Target: DUF2470 domain-containing protein from Gemmatimonadota (the sequence may be one domain of it): MTTETTSALAPADVLAATRDFFLGDDRMVDAWVDTESDTHIAFCTFRGNLSVAAFPDPAGPDGTRIRVTTLREEGIVPRLLAYLALAHARPSNVGP
Starting binder, a nanobody, with both chains numbered sequentially from their first residue: EVQLVESGGGLVQTGDSLRLSCAASGSISSSDNVAWFRQAPGKQRELVARVLGDGSTGYADFAKVRFTISRDTAKQTVYLQMSSLRPEDTAVYYCAVQRRTTNYWGQGTQVTVSS

Computed backbone of the complex, before any changes:
């Protein structure tokens, strides 16, 4: 399954937020980083796998294109995308 | 830094048992999470079993009945006991340690199960 969306976050910030979703405080899925690069992060889970790729998209509405690809973790994709949307609404440079 | 070395792999028959070991050269804290992965030729790497810092264990469906993960913090070693092995368990098995946000991987040990 592959799902695409956009974000105003830079590609690196999308990948960091993805890492925080899977490895942060609310760990709802046993997920472990398999591979990563400047443009993607991929996880193994007990049921399958999930990867997030983030690319510059300067012609797009938000500047970054996100592609989520998964085997057997389709149910988590809406939650991940909602989490990424919250990270977009909460930029890393939010004042105190 | 943690360096991990897996051992205990080999060629076995369907129905056999194997115990994999993962020795760590650096300190593994009791709060570190540890796991076993496997990767068959041409397949993506998959999570087999893990034990969290709080001692809780988790298993993939294919492993729940047949495999047991354990750790011995005093010996800095993680184990995977595999029973009732099947040809589909043939893979390179990797040990992993997750410390905060950093994963450390071993080089893998080959397990081959003939019918």
């Amino acid at each position: 399954m592959t799902t695409e969306t956009t974000s105003a976050l830079a590609p690196a910030d999308v990948l960091a937020a993805t890492r925080d979703f899977f490895l942060g405080d609310d760990r709802m899925v046993d997920a472990w980083v398999d591979t990563e690069s400047d443009t993607h992060i991929a996880f193994c889970t007990f049921r399958g796998n999930l990867s997030v790729a983030a690319f510059p998209d300067p012609a797009g509405p938000d500047g970054t294109r996100i592609r989520v690809t998964t085997l057997r973790e389709e149910g988590i994709v809406p939650r991940l995308l909602a989490y990424l949307a919250l990270a977009h609404a909460r930029p890393s440079n939010v004042g105190p | 830094e943690v360096q991990l070395v897996e051992s205990g792999g080999g060629l076995v028959q369907t129905g056999d048992s194997l115990r994999l070991s993962c020795a760590a050269s650096g300190s593994i804290s009791s709060s570190d999470n540890v796991a076993w992965f496997r990767q068959a030729p041409g397949k993506q790497r998959e999570l087999v079993a893990r034990v969290l810092g709080d001692g809780s264990t988790g298993y993939a469906d294919f492993a729940k009945v047949r495999f047991t993960i354990s750790r011995d913090t005093a010996k800095q070693t993680v184990y995977l006991q595999m029973s009732s092995l099947r040809p589909e368990d043939t893979a390179v098995y990797y040990c992993a340690v997750q410390r905060r946000t950093t994963n450390y991987w071993g080089q893998g040990t080959q397990v081959t199960v003939s019918s």
All structures here, and the direction of every change in binding, come from computation; no measurement has confirmed them.

## Trial 1: positions 50, 58 and 98

Three substitutions go into the starting nanobody together: arginine 50 to alanine and glycine 58 to lysine, both in CDR2, and glutamine 98 to leucine in CDR3. What happens when a charge is removed at one position, added at another, and a polar side chain turns greasy at a third?

Prediction: affinity falls sharply, and the parent sequence stays as it was. In the parent model, the binder's Arg50 forms a salt bridge with the target's Asp30 and packs against the target's Trp32 and Phe46. Gln98 also lies against Trp32, while Gly58 only grazes Phe46. The variant gives no reliable placement on the target, so its new contacts cannot be read. Losing the positive partner of Asp30 is a plausible contributor, but three changes arrive together and none can be blamed alone.

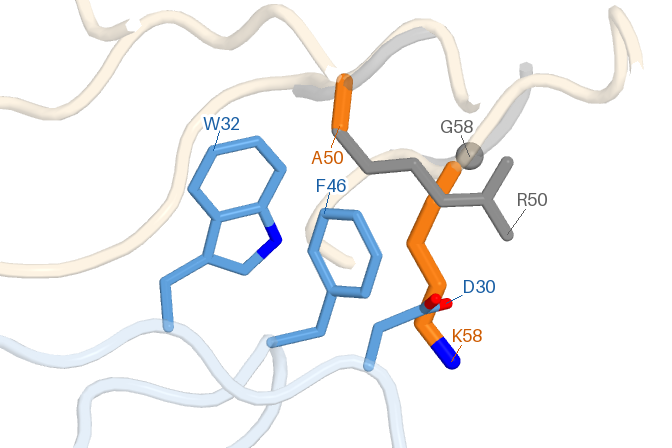
Arginine 50 to alanine and glycine 58 to lysine, laid onto the earlier design's pose near the target's Asp30, Trp32 and Phe46, with old side chains gray, new ones orange and target residues blue. The close-ups each come from a single predicted structure, whose polar contacts are dashed; a bond that most other predictions lack is treated as absent in the text.

## Trial 2: positions 58 and 100

Now glycine 58 to alanine in CDR2 is paired with arginine 100 to glycine in CDR3. One position gains a single methyl group; the other loses a long, charged side chain. Does the pair help or hurt?

Prediction: affinity rises, and both substitutions are carried into the parent sequence. Ala58 now packs on the target's Phe46, which Gly58 hardly reached. Arg100 had no steady partner on the target, and Gly100 makes only a faint contact with Leu23. Elsewhere, the binder's Gln98 gains a hydrogen bond to the target's Arg27. The small nonpolar methyl probably suits the aromatic Phe46, though the pair is never separated, so the credit stays shared.

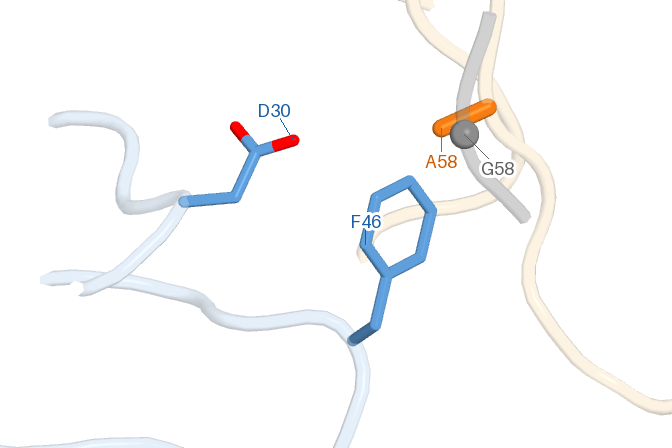
Glycine 58 to alanine, shown with the target's Asp30 and Phe46.

## Trial 3: position 101

Threonine 101 to asparagine is a single substitution in CDR3, facing the target's helical residues. Both side chains are polar and modest in size. Is the swap neutral?

Prediction: it is computed to be unfavorable, and the parent sequence is kept. Thr101 packs on the target's Arg19 and Leu23, and its backbone hydrogen bonds to Arg19. Asn101 keeps that backbone bond but loses the packing. The binder's Asn103 also loses its packing on Val33. A likely reason is that asparagine's polar amide is a poorer match for nonpolar Leu23 than threonine's methyl group.

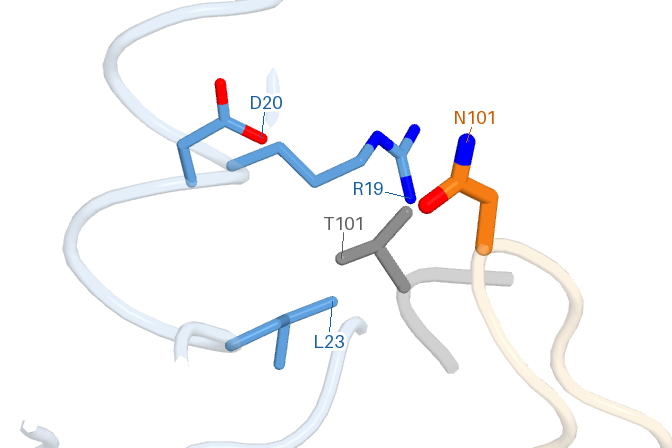
Threonine 101 to asparagine, shown with the target's Arg19, Asp20 and Leu23.

## Trial 4: position 98

Glutamine 98 to arginine, in CDR3, exchanges a neutral polar side chain for a longer, positively charged one. Does the extra reach pay?

Prediction: affinity stays about level, so the parent sequence does not change. Gln98 hydrogen bonds to the target's Arg27 and packs on Trp32. Arg98 instead hydrogen bonds to the backbone of Leu23, Met28 and Ala31, and packs on Leu23 and Trp32. The binder's Leu52 gains packing on Val29, while its Leu47 loses packing on Trp32. The gains and losses may roughly cancel; a longer list of contacts need not mean a better score.

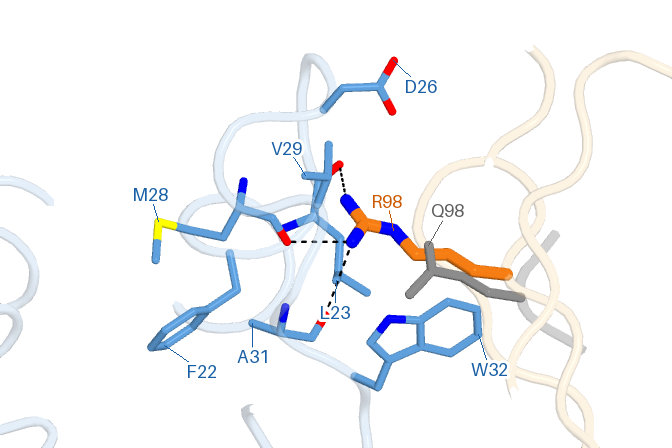
Glutamine 98 to arginine, shown with the target's Phe22, Leu23, Asp26, Met28, Val29, Ala31 and Trp32.

## Trial 5: positions 58 and 97

Alanine 58 to isoleucine, in CDR2, comes with valine 97 to aspartate, in CDR3. If a methyl group is acceptable at position 58, is a larger hydrophobic side chain better still, and can position 97 take a negative charge?

Prediction: the modelled interface deteriorates badly, and the parent sequence stands. Before the change, Ala58 packs on the target's Phe46 and Val97 lightly touches Trp32. Afterwards the model finds no pose it can trust. Isoleucine's bulk and aspartate's charge are both reasonable suspects, but this trial cannot tell them apart.

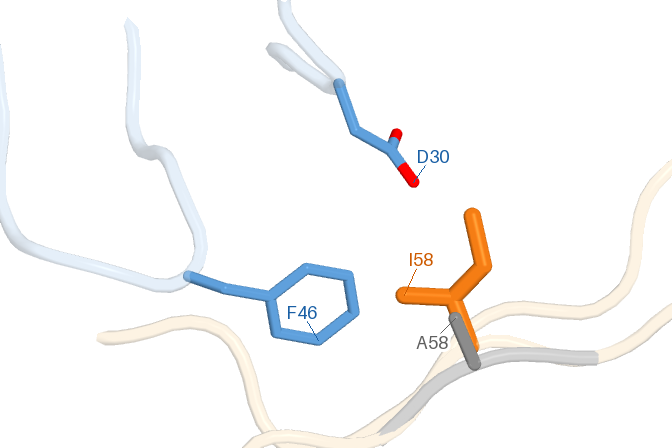
Alanine 58 to isoleucine, laid onto the earlier design's pose near the target's Asp30 and Phe46.

## Trial 6: position 103

Asparagine 103 to glutamine, in CDR3, keeps the same amide group and adds one carbon to the side chain. Can so small an extension matter?

Prediction: yes, affinity rises, and Gln103 enters the parent sequence. Asn103 packs on the target's Val33, and its side chain hydrogen bonds to that residue's backbone. Gln103 keeps both contacts and adds packing on Trp32. The extra length probably lets the side chain reach the aromatic neighbor without giving up its polar bond. As the only change, this substitution earns the predicted gain by itself.

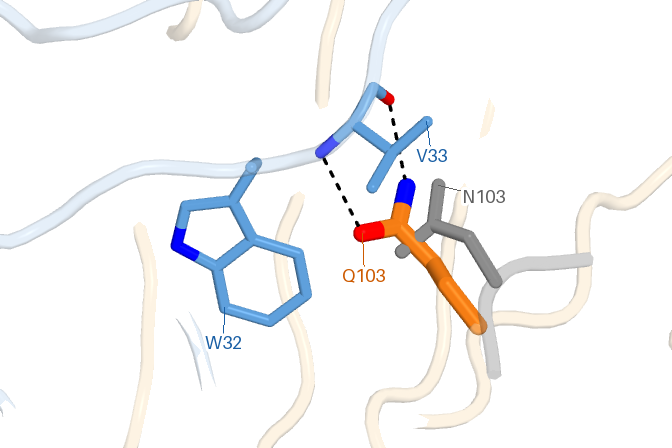
Asparagine 103 to glutamine, shown with the target's Trp32 and Val33.

## Trial 7: positions 33 and 59

Asparagine 33 to tyrosine, in CDR1, is combined with tyrosine 59 to aspartate, in CDR2. One position gains an aromatic ring while the other trades its ring for a negative charge. Where does that leave the interface?

Prediction: the pair is computed to be highly unfavorable, and the parent sequence is retained. Asn33 packs on the target's Trp32, and Tyr59 has only a marginal contact with Phe46. The variant yields no dependable pose. Tyrosine's larger size could disturb the packing around Trp32, but the contacts cannot confirm this or separate the two changes.

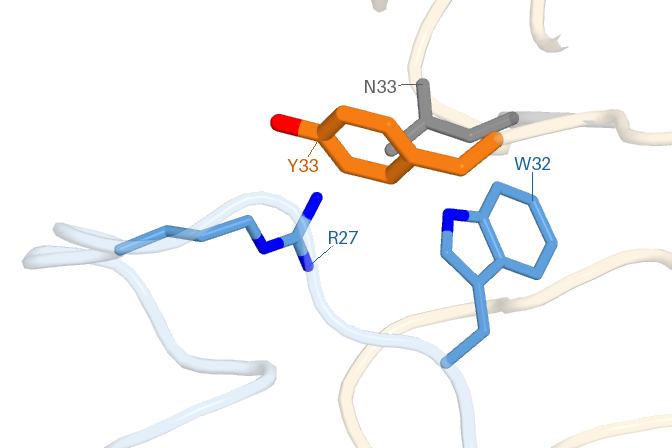
Asparagine 33 to tyrosine, laid onto the earlier design's pose near the target's Arg27 and Trp32.

## Trial 8: position 98 again

Glutamine 98 to arginine returns, this time with Gln103 present in the parent sequence. Does the new background alter the answer?

Prediction: affinity again holds roughly steady, and the parent sequence keeps Gln98. That residue now packs on the target's Leu23 and Trp32, and hydrogen bonds to the backbone of Ala31. Arg98 preserves all of this and adds a bond to the backbone of Met28, while the binder's Leu52 gains packing on Val29. Arginine seems well tolerated here, perhaps because its long polar end can meet backbone groups, but on its own it brings no clear predicted benefit.

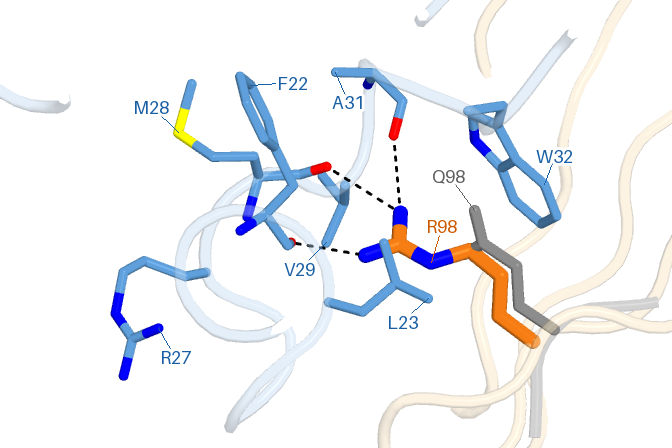
Glutamine 98 to arginine, shown with the target's Phe22, Leu23, Arg27, Met28, Val29, Ala31 and Trp32.

## Trial 9: positions 59, 98 and 101

The same arginine at 98 now arrives with two partners: tyrosine 59 to leucine, in CDR2, and threonine 101 to methionine, in CDR3. What does the company change?

Prediction: the modelled interface improves, and all three substitutions join the parent sequence. Leu59, like Tyr59, barely meets the target's Phe46. Arg98 makes the contacts seen in the previous trial. Met101 keeps the backbone hydrogen bond to Arg19 and the packing on Arg19 and Leu23, and adds packing on Asp20. The binder's Asn33 also gains a hydrogen bond to Asp26, and Leu52 packs on Val29.

Since arginine 98 alone is computed as neutral in this same background, the gain probably needs one or both partners. Methionine's longer nonpolar side chain offers a plausible reason, but it is not tested alone.

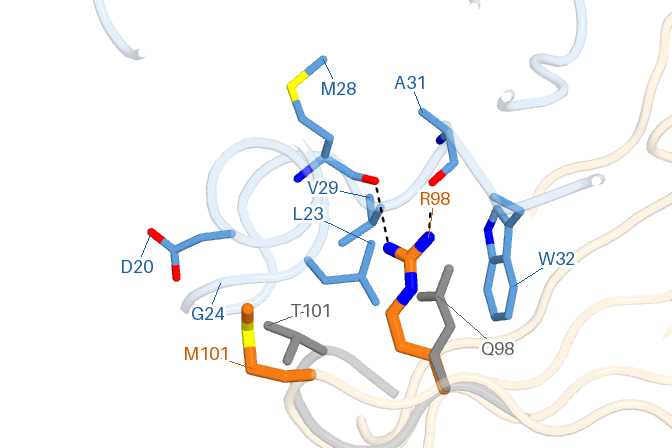
Glutamine 98 to arginine and threonine 101 to methionine, shown with the target's Asp20, Leu23, Gly24, Met28, Val29, Ala31 and Trp32.

## Trial 10: positions 35 and 58

Alanine 35 to serine, in CDR1, adds a hydroxyl group, and alanine 58 to isoleucine, in CDR2, is tried in a new pairing. How do these two sit with the current parent sequence?

Prediction: affinity drops steeply, and the parent sequence is unchanged. Ala35 packs on the target's Trp32 and Ala58 on Phe46; with both replaced, no convincing pose emerges. Isoleucine 58 has now appeared in two strongly unfavorable combinations, which fits the idea that this position has little room. It remains an inference, because each time another substitution came along.

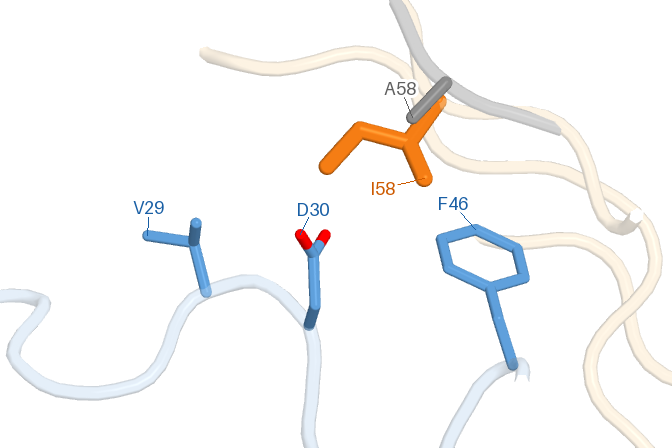
Alanine 58 to isoleucine, laid onto the earlier design's pose near the target's Val29, Asp30 and Phe46.

## Trial 11: position 103

Glutamine 103 to tryptophan puts a large aromatic side chain in CDR3, close to the target's own tryptophan. Is more aromatic surface what this spot wants?

Prediction: no, the substitution is computed to be very unfavorable, and Gln103 stays in the parent sequence. Gln103 packs on the target's Trp32 and Val33, and its side chain hydrogen bonds to the backbone of Val33. With Trp103, the model loses any confident placement. The much larger side chain is probably too big for this site, though without a reliable pose the clash cannot be seen directly.

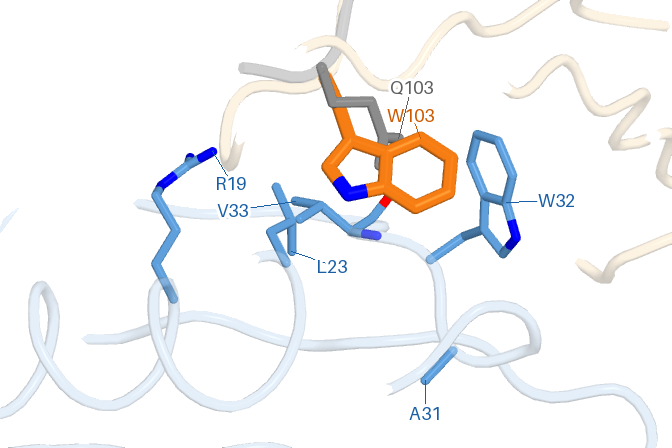
Glutamine 103 to tryptophan, laid onto the earlier design's pose near the target's Arg19, Leu23, Ala31, Trp32 and Val33.

## Trial 12: positions 34, 50 and 59

Valine 34 to leucine, in CDR1, joins arginine 50 to glutamate and leucine 59 to valine, both in CDR2. Two are mild hydrophobic exchanges; the third reverses a charge. Which effect shows through?

Prediction: affinity falls by a wide margin, and the parent sequence holds. Arg50's salt bridge with the target's Asp30 is gone, and Glu50 sits near that residue with the same negative charge. Glu50 does pack on Asp30 and Phe46 and hydrogen bonds to Trp32. Positions 34 and 59 keep their faint contacts with Trp32 and Phe46.

Other losses include Asn33's bond to Asp26, Arg45's bond to the backbone of Asp34 and Leu52's packing on Val29, while Arg98 comes close to the like-charged Arg27. Charge repulsion at position 50 is the likeliest reason, although the three changes are not separated.

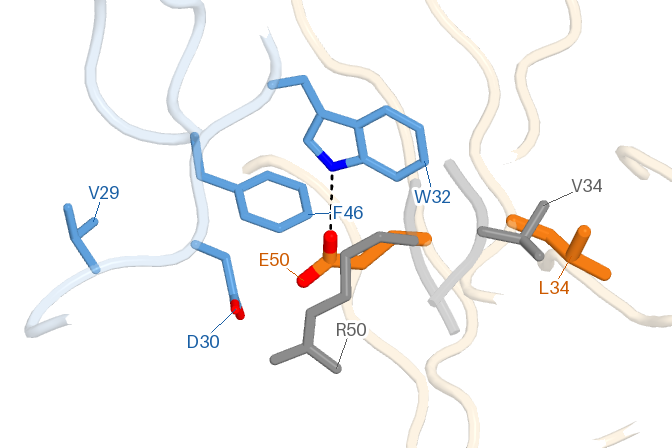
Arginine 50 to glutamate and valine 34 to leucine, shown with the target's Val29, Asp30, Trp32 and Phe46.

## Trial 13: position 96

Alanine 96 to valine, in CDR3, adds two methyl groups. Does a slightly larger nonpolar side chain strengthen the contact here?

Prediction: affinity barely moves, and the parent sequence keeps Ala96. Both alanine and valine pack on the target's Trp32. The binder's Arg98 loses its hydrogen bond to the backbone of Met28, with no clear predicted cost. The two side chains are both small and nonpolar, which may be why they look interchangeable.

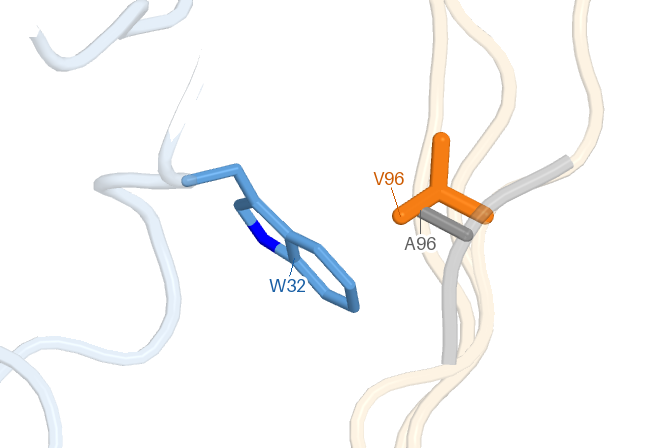
Alanine 96 to valine, shown with the target's Trp32.

## Trial 14: positions 34, 52 and 98

Valine 34 to proline, in CDR1, is combined with leucine 52 to isoleucine, in CDR2, and arginine 98 to isoleucine, in CDR3. Can the interface absorb a rigid residue, a reshaped side chain and a lost charge at once?

Prediction: the modelled interface deteriorates severely, and the parent sequence remains. Beforehand, Val34 lightly touches the target's Trp32, and Leu52 packs on Val29. Arg98 packs on Leu23 and Trp32 while hydrogen bonding to the backbone of Met28 and Ala31. No trustworthy pose survives the changes. Isoleucine cannot replace arginine's side-chain hydrogen bonds, and proline may disturb the local backbone, but the shares of blame are unknown.

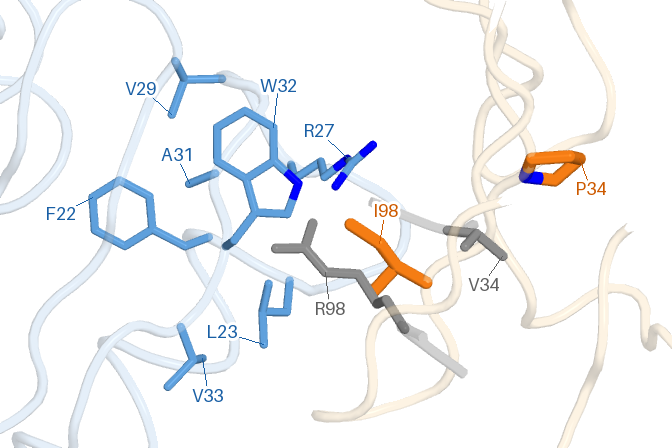
Arginine 98 to isoleucine and valine 34 to proline, shown with the target's Phe22, Leu23, Arg27, Val29, Ala31, Trp32 and Val33.

## Trial 15: position 103

Glutamine 103 to valine replaces a polar side chain with a compact, nonpolar one. If packing is what counts at this CDR3 position, should valine do?

Prediction: affinity falls far below the parent sequence, which therefore keeps Gln103. Val103 still packs on the target's Trp32 and Val33, but the side-chain hydrogen bond to the backbone of Val33 disappears. Asn33's bond to Asp26, Arg45's bond to the backbone of Asp34 and Leu47's packing on Trp32 go too, while Arg98 gains a bond to the backbone of Leu23. Valine has no side-chain group for hydrogen bonding, so lost polarity is the likely reason; packing alone does not seem to suffice.

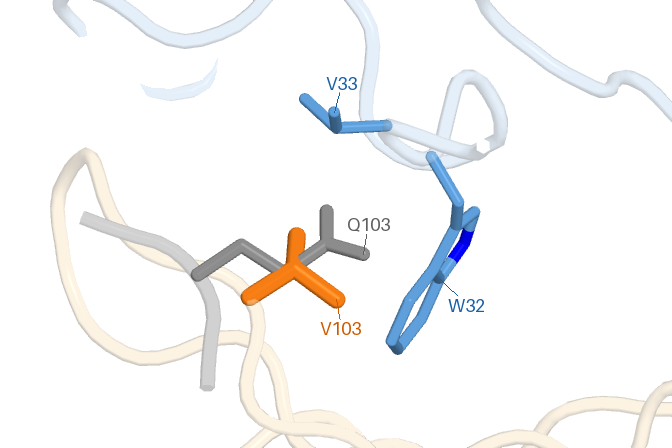
Glutamine 103 to valine, shown with the target's Trp32 and Val33.

## Trial 16: positions 50, 58 and 100

Arginine 50 to alanine and alanine 58 to phenylalanine, in CDR2, come with glycine 100 to tyrosine, in CDR3. Can two new aromatic rings make up for a missing charge?

Prediction: they cannot; the set is computed to be strongly unfavorable, and the parent sequence stays. Ala50 still packs on the target's Phe46 but loses the salt bridge with Asp30 and the packing on Trp32. Phe58 packs on Phe46, as Ala58 did, and Tyr100 only brushes Leu23. Arg98 picks up a salt bridge with Asp30 but drops its bond to the backbone of Met28. Leu52 and Ala60 lose their packing on Val29 and Phe46. Removing Arg50 probably contributes, though the bulky additions may matter as well.

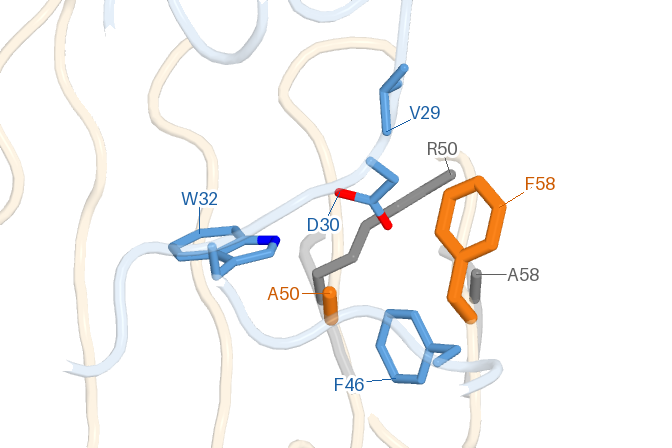
Arginine 50 to alanine and alanine 58 to phenylalanine, shown with the target's Val29, Asp30, Trp32 and Phe46.

## The best design

The best design is the parent sequence as it has stood since trial 9. It carries Ala58, Leu59, Arg98, Gly100, Met101 and Gln103, and its predicted affinity is far better than the starting nanobody's. Confidence in its modelled interface is moderate.

Best design: EVQLVESGGGLVQTGDSLRLSCAASGSISSSDNVAWFRQAPGKQRELVARVLGDGSTALADFAKVRFTISRDTAKQTVYLQMSSLRPEDTAVYYCAVRRGMTQYWGQGTQVTVSS

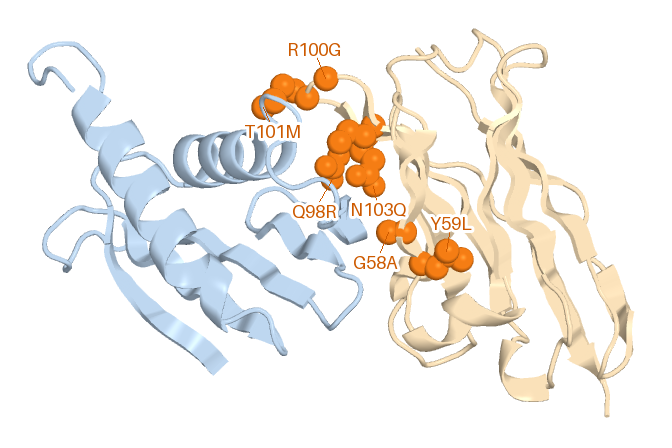
The whole final complex, with the target pale blue, the binder pale orange, and the side chains that differ from the start shown as orange spheres.

## What does this target want from a binder?

The predictions favor a binder that surrounds the target's Trp32 with fitted, mostly small or nonpolar side chains and places polar groups where they find partners. Position 103 gives the clearest lesson, because each change there was made alone: glutamine is favored over asparagine, while valine and tryptophan are strongly disfavored. The site seems to want a side chain of middling length that both packs and hydrogen bonds.

At position 50, the predictions favor keeping arginine opposite Asp30. Every set that replaces it does far worse, though always with other changes present. At position 58, alanine appears in the improved design, while lysine, isoleucine and phenylalanine appear only in sets that fail badly, so a small side chain looks the safer choice.

Position 101 favors a side chain that packs on Arg19 and Leu23. Asparagine alone is unfavorable, and methionine belongs to a favorable set. At position 98, arginine and glutamine are nearly equivalent when exchanged alone; leucine and isoleucine occur only in poor combinations, so a polar side chain looks prudent. Position 96 accepts alanine or valine.

Arg45, which pairs with Asp34, as well as Phe37 and Leu47, which pack around Trp32, contribute contacts in the best model but are never varied, so keeping them is a cautious choice rather than a tested one. What the predictions advise against is added bulk at positions 58 and 103, a negative charge near Asp30, and the loss of side-chain hydrogen bonding at position 103.